The target is the 2,3-diphosphoglycerate-dependent phosphoglycerate mutase of Christensenella, a glycolytic enzyme. Its binding site spans several helices and loops, mixing aromatic and aliphatic side chains with charged ones.

Target sequence: MSTSFTFLRHAQTEANEKGVFSGSLDLPLSKEGEACAEKTAEKLEGEHFDAVFYGTAKRVLQTTDYVLSKLRDTPKIILKSEQIKETDFGLFEGLSAAEAQQKYPQEWQRYMQDWQTFVFPQGDGVEAYYERCGQFIHDILFEYENNRILIIAHKGFILACWSALLTGDIADVFTRSIENGEAVTVTV

The starting minibinder, 65 residues long: EKVTFEGRKFIAIIAGFEIDVDYSNMTDREILETYEKIEKELKGKLSPKQWKIVESLFFLLIMRD

In silico complex, binder last:
């Protein structure tokens, strides 16, 4: 018997379209994002999931509403989790990379020397965030073994969980991607 | 080493190699493909410390939501 995780990244917000950091920044879906979420919901309509877990950010809640409204088979378990959050980028929230470099040059220099040990000022540390996501997904695996599980979340969260399920090496984020509104399945 | 971001572009000069990336119209997958191309061409020519700078450039683009 195997456990399947289908990870769905929320559809686009204006922050995604502008290319700025958006972790704790709580923007709704853009008009393009709403259209994307509707298409995603149509693609998932015929899928079966035993459990659905979703995050608390507005962009995730809206994407989840589109998806759940179209699922033909109602999951037995549908749970919102405060643990399903994107990296809190702290002072970088709402900035582009160029703006972050210009506004916070000392923090930017520390980041460039070692991304793994970096702590976003007033935000999450990269290592601590990765560890937190890994713990979450291993707890879900333990409790919901042999189920088909949908997780609706954020890019950073999904990439961290994906790495934790396979190798446990944070550097694995350089081997994978997931687009807004895309679903990928990992079987363990 | 010199790294300059402007808009959705960056130019990095690392050990004499120029990395010039315009990600204005790239999907996340295309950004990853760009990283993989640079890795194949340059990782073996850079020190671990120099390669960490390349990783930092791309990690920000790959991990943002």
């Amino acid at each position: 018997m195997s456990t399947s995780f289908t990870f769905l990244r929320h559809a686009q917000t204006e922050a995604n379209e502008k290319g700025v950091f958006s972790g704790s920044l709580d923007l709704p879906l853009s008009k393009e994002g709403e259209a994307c979420a509707e298409k995603t919901a149509e693609k998932l309509e015929g899928e079966h999931f035993d459990a659905v877990f979703y995050g608390t950010a507005k962009r995730v809640l809206q994407t989840t509403d589109y998806v759940l409204s179209k699922l033909r088979d109602t999951p037995k378990i549908i749970l919102k989790s405060e643990q399903i959050k994107e990296t809190d980028f702290g002072l970088f929230e709402g900035l582009s990379a160029a703006e972050a470099q210009q506004k916070y040059p000392q923090e930017w220099q520390r980041y460039m020397q070692d991304w793994q040990t970096f702590v976003f000022p007033q935000g999450d540390g990269v290592e601590a965030y990765y560890e937190r996501c890994g713990q979450f997904i291993h707890d879900i695996l333990f409790e919901y073994e042999n189920n088909r599980i949908l997780i609706i979340a954020h890019k950073g969260f999904i990439l961290a969980c994906w790495s934790a399920l396979l190798t446990g090496d944070i550097a694995d984020v350089f081997t994978r991607s997931i687009e807004n509104g895309e679903a990928v399945t990992v079987t363990v | 080493e010199k790294v300059t971001f402007e808009g959705r572009k960056f130019i990095a000069i690392i050990a004499g190699f120029e990395i010039d990336v315009d990600y204005s119209n790239m999907t996340d997958r295309e950004i990853l493909e760009t990283y993989e191309k640079i890795e194949k061409e340059l990782k073996g020519k850079l020190s671990p410390k120099q390669w960490k700078i390349v990783e930092s450039l791309f990690f920000l683009l790959i991990m943002r939501d």

The binder's first strand lies against target A97 to M112, its first helix meets the stretch around target F174 to E179, and its second helix runs past target Y111 and W115 toward K155. Every structure and binding outcome here is computed rather than measured. Each variant is made from the best design so far and compared with it, and its mutations carry forward only if it scores above that design.

We begin with L32K/R64I. Binder L32, in the first helix, rests on target F174, T175 and R176. Binder R64, in the second, touches target G19 and F21 and hydrogen-bonds to G19 and K155. Predicted affinity increases, and both mutations are kept. K32 lies along target T175 to S177, while I64 gives up the hydrogen bonds and covers G19, V20 and F21. A branched hydrocarbon may suit that nonpolar loop, though either mutation could be responsible.

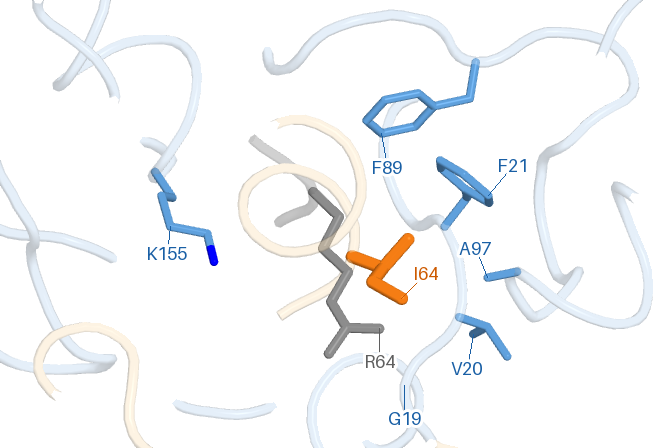
R64I, with the old side chain in gray, the new one in orange and target residues, including G19, V20 and F21, in blue. Here and below, any dashes link polar atoms that lie close in one sampled model; the description keeps to bonds found in a majority of the models.

F5A/K32R changes that new lysine and the first strand's F5, which sits against target A97, A98 and W108. Predicted affinity is about the same. A5 retains those neighbors and a backbone hydrogen bond to target Q101, and R32 adds a bond to target S177. The ring may be dispensable, perhaps because binder F10 now also reaches the patch.

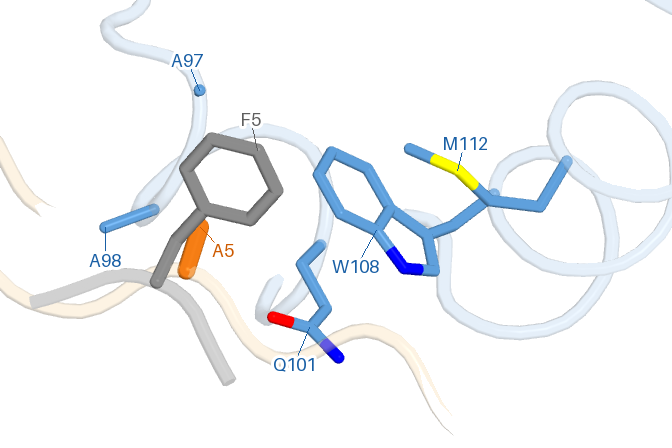
F5A beside target A97, A98, Q101 and W108.

In R29A/L57R, the original arginine bonds through its backbone to target E179, and the leucine leans on target M112. This is a far poorer predicted binder. A29 preserves the backbone bond, but R57 finds no lasting partner, and the first strand loses its bonds to target Q101. Putting a charge at a hydrophobic contact is a plausible cause, although the pair does not isolate it.

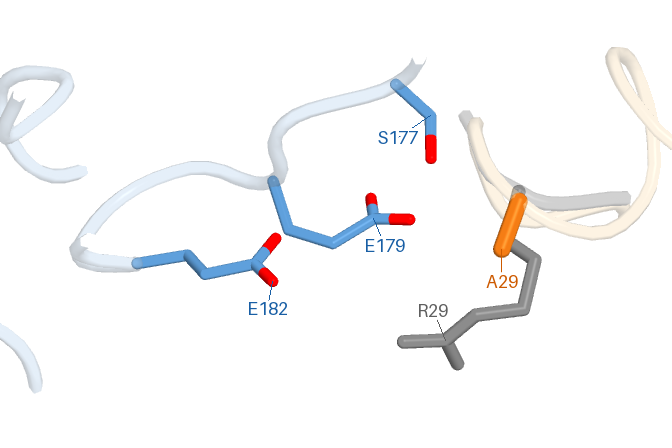
R29A near target S177, E179 and E182.

M63R/I64V alters the tip of the second helix, where M63 nestles among target F21, F89, Y111 and F120, and I64 covers target G19 to F21. The variant scores below the best design so far. V64 holds the same contacts, while R63 forms a salt bridge with target E86 and a hydrogen bond to T87 but keeps only F89 of the aromatic cluster. The polar gains probably fail to repay the lost packing.

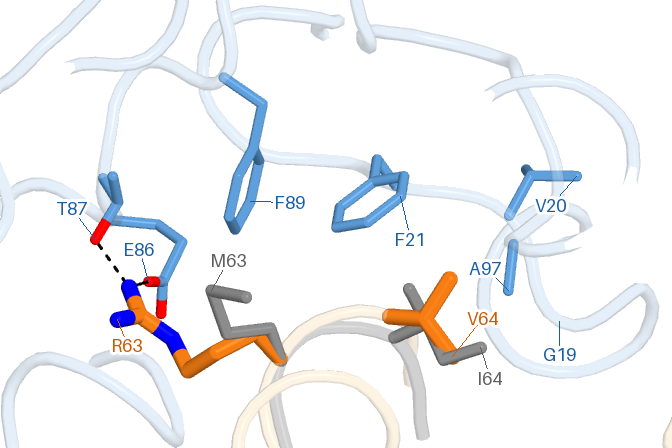
M63R/I64V with target V20, F21, E86, T87 and F89.

K32Y/S56Y replaces the lysine lying along target T175 to S177 and a second-helix serine that fits against target Y111, M112 and W115, bonding to the backbone of the first two. Predicted affinity decreases sharply. Both tyrosines find hydrogen bonds to the target backbone, Y56 at W108, but binder K52 loses its salt bridge to target D114 and binder L57 leaves target M112. The bulk at 56 may push the helix out of position.

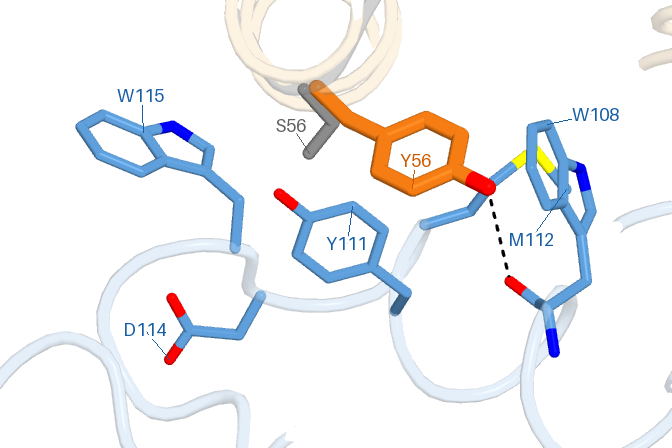
S56Y among target W108, Y111, M112 and W115.

L57F/I62G changes the leucine on target M112 and an isoleucine that contacts target V173 and F174 and bonds through its backbone to K155. The pair is predicted to destabilize the complex. F57 makes no consistent contact, and G62 only grazes target K155. Lost packing at either position could explain this, and glycine also tends to weaken helices.

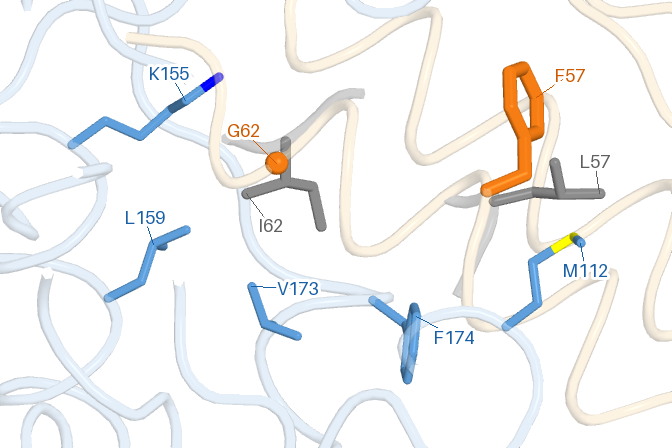
L57F/I62G with target M112, K155, V173 and F174.

S56Y/I62L combines mutations at the serine beside target Y111 and M112 and the isoleucine on target V173 and F174. It scores far below the best design so far. L62 reproduces the isoleucine's contacts, whereas Y56 again reaches target W108 and binder K52 again parts from target D114. The repeated pattern points toward the tyrosine as the problem.

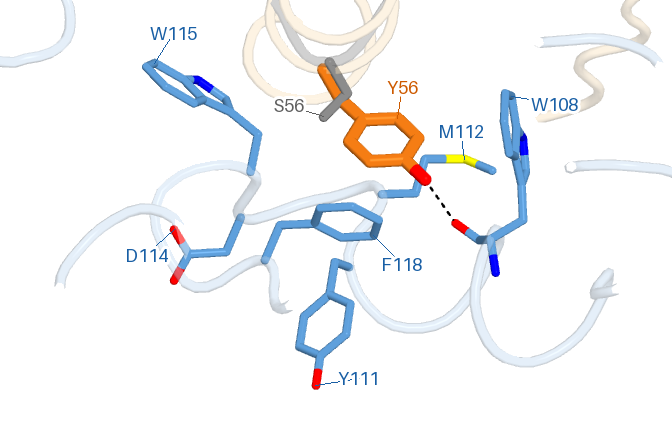
S56Y alongside target W108, Y111, M112, D114 and W115.

With F5L/K32W, the residues replaced are the phenylalanine on target A97, A98 and W108 and the lysine along target T175 to S177. Predicted affinity decreases. L5 occupies the same patch, but the strand's backbone bonds to target Q101 disappear. W32 bonds to the backbone of target F174 and T175 while losing S177. Either a shifted strand or an oversized ring could account for the drop.

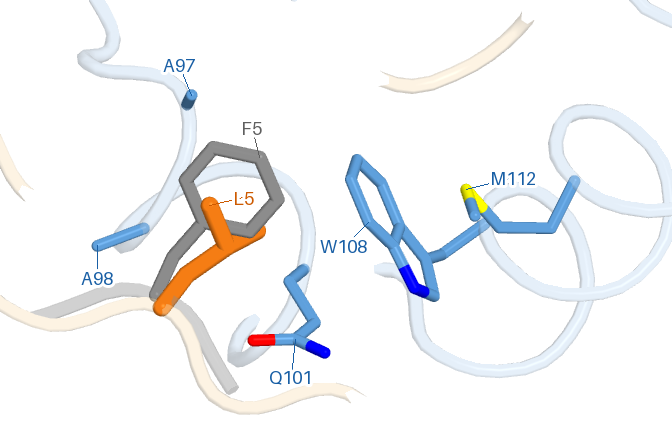
F5L against target A97, A98, Q101 and W108.

S56V/L61F swaps the serine bonded to the backbone of target Y111 and M112, plus a leucine that just brushes target K155. The result is a much poorer predicted binder. F61 makes a backbone bond to K155, and V56 keeps the serine's neighbors but has no hydroxyl to offer the target backbone. That loss, along with valine's branching in a tight space, is a likely explanation.

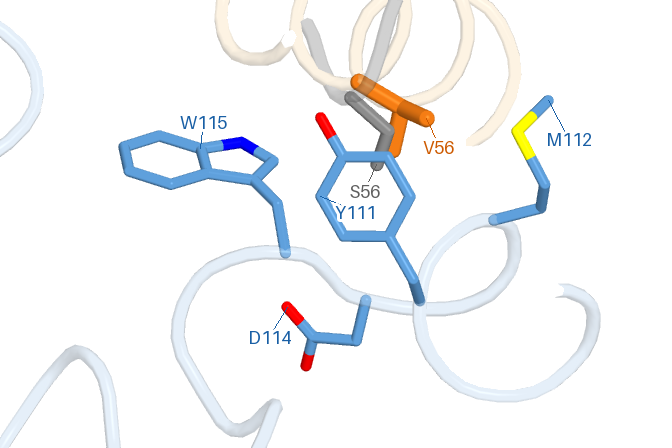
S56V next to target Y111, M112 and W115.

E36A/L60A shortens two side chains: E36 has only a glancing contact with target T175, while L60 touches target F21, A97, W108 and Y111. The pair is predicted to stabilize the complex, and this becomes the best design so far. A36 has no regular partner, and A60 retains only target Y111. In the first helix, D28 loses its salt bridge to target R9 but escapes the like charge of E179, and binder D28 and K32 gain bonds to the target backbone. Less bulk may let the binder settle differently, though neither mutation can be credited alone.

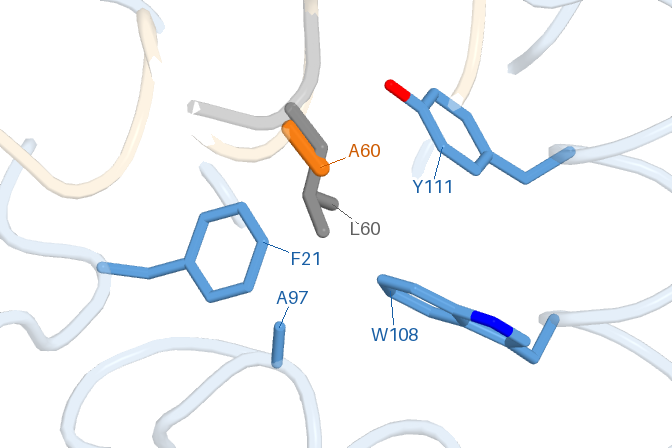
L60A with target F21, A97, W108 and Y111.

I53T/E55Q involves an isoleucine at the fringe of target M112 and a glutamate that hydrogen-bonds to target W115 and lies against W115 and F174. The variant scores level with the best design so far. Both new residues repeat the old contacts, suggesting that position 55 does not need a negative charge.

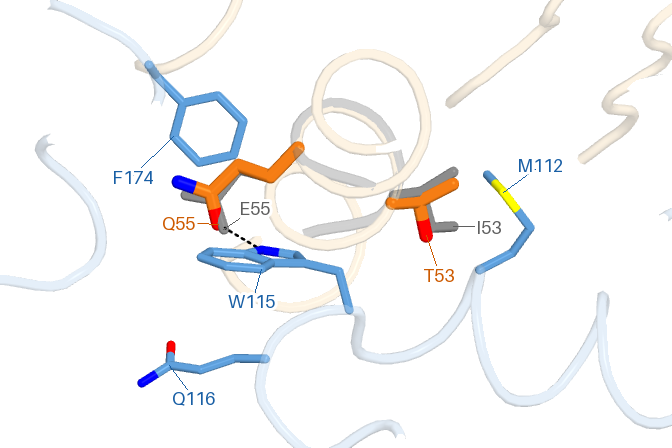
I53T/E55Q near target M112, W115 and F174.

On the first strand, F5Y/E6G changes the ring facing target A97, A98 and W108 and a glutamate that skims A98. Predicted affinity hardly moves. Y5 stays on the patch, touching target Q101 without the backbone bond, and G6 has no stable contact. This edge of the interface appears fairly tolerant.

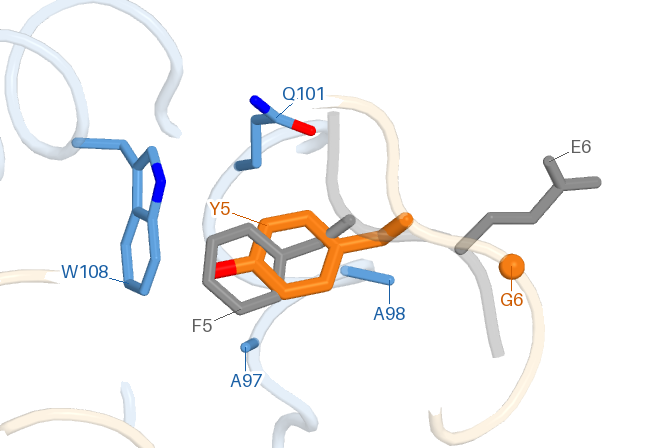
F5Y/E6G beside target A97, A98, Q101 and W108.

E55R/F58W replaces the glutamate bonded to target W115 and a phenylalanine resting on target F174. It is neither a better nor a poorer predicted binder. R55 loses the hydrogen bond yet still lies against W115 and F174, and W58 remains on F174. With negative, neutral and positive residues all tolerated, position 55 probably contributes more through packing than through charge.

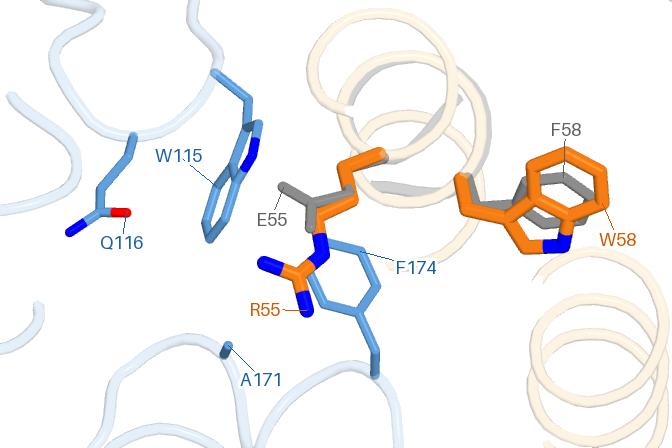
E55R/F58W against target W115 and F174.

Y23F/F59Y removes a hydroxyl from a loop residue that scarcely reaches target A97, and adds one to a ring surrounded by target Y111, W115, V126, V173 and F174. Predicted affinity decreases. F23 has no persistent contact, and Y59 keeps the same neighbors, while binder R8 exchanges bonds to the backbone of target E17 and K18 for one to N16. The cost may come from placing a polar group in a hydrophobic pocket.

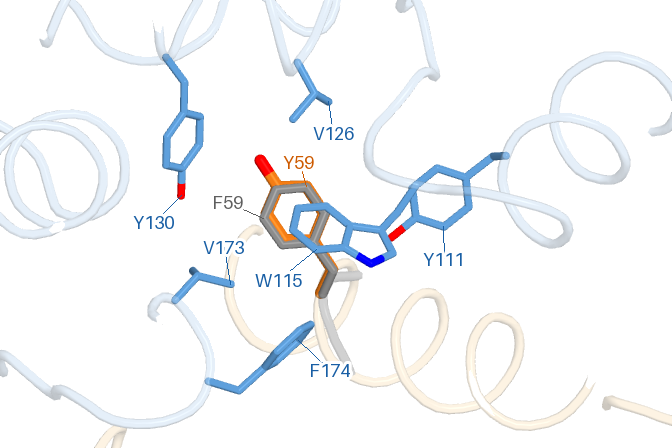
F59Y among target Y111, W115, V126, V173 and F174.

F5K/S56D introduces charges at the phenylalanine on target A97, A98 and W108 and at the serine, which now bonds to the backbone of target Y111, M112 and W115. It is predicted to destabilize the complex severely. The binder cannot be placed reliably, so there are no new contacts to interpret. One possibility is that aspartate, unable to donate a hydrogen bond as serine does, is repelled by the target's backbone carbonyls.

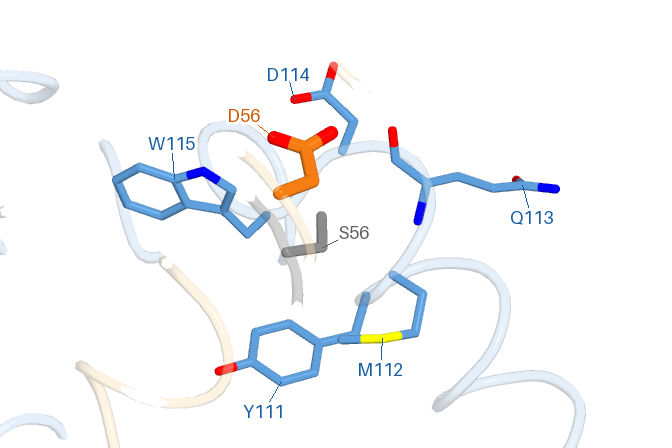
S56D with target Y111, M112, D114 and W115.

R29H/F59L changes the arginine whose backbone bonds to target E179 and the ring in the pocket of target Y111, W115, V126, V173 and F174. Predicted affinity is essentially unchanged. H29 keeps the backbone bond, and L59 holds on to target W115, V173 and F174. A smaller side chain seems acceptable in this pocket if it stays nonpolar.

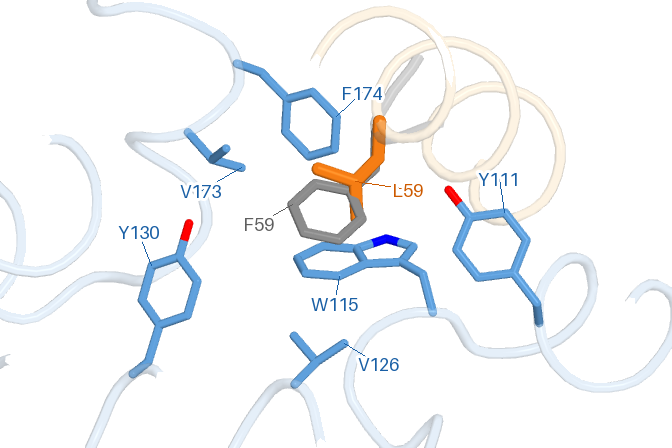
F59L amid target Y111, W115, V126, V173 and F174.

The best design overall carries L32K/E36A/L60A/R64I. It is a better predicted binder than the start, with a confidently modeled interface.

Its sequence: EKVTFEGRKFIAIIAGFEIDVDYSNMTDREIKETYAKIEKELKGKLSPKQWKIVESLFFALIMID

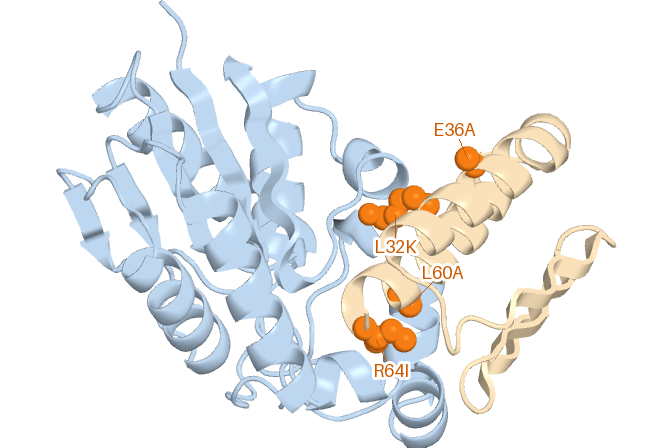
The whole final complex, with the target in pale blue, the binder in pale orange and the side chains of L32K/E36A/L60A/R64I as orange spheres.

Because the mutations come in pairs, the preferences of single positions are inferences. The predictions favor a binder whose second helix carries the interface with nonpolar side chains: phenylalanine or leucine at 59 between target W115 and F174, leucine at 57 on target M112, isoleucine at 62 on target V173 and F174, methionine at 63 in the aromatic cluster, and isoleucine at 64 over target G19 to F21. Where this helix passes target Y111, they favor small residues, with alanine at 60 and especially serine at 56, whose hydroxyl can bond to the target backbone.

Around that core, lysine or arginine suits binder position 32, position 55 accepts long polar side chains of any charge, and position 5 accepts alanine, phenylalanine or tyrosine. The changes to avoid, as modeled, are bulk, branching or negative charge at 56, arginine or phenylalanine at 57, a hydroxyl on the ring at 59, glycine at 62, and trading the hydrophobic packing at 63 for a salt bridge.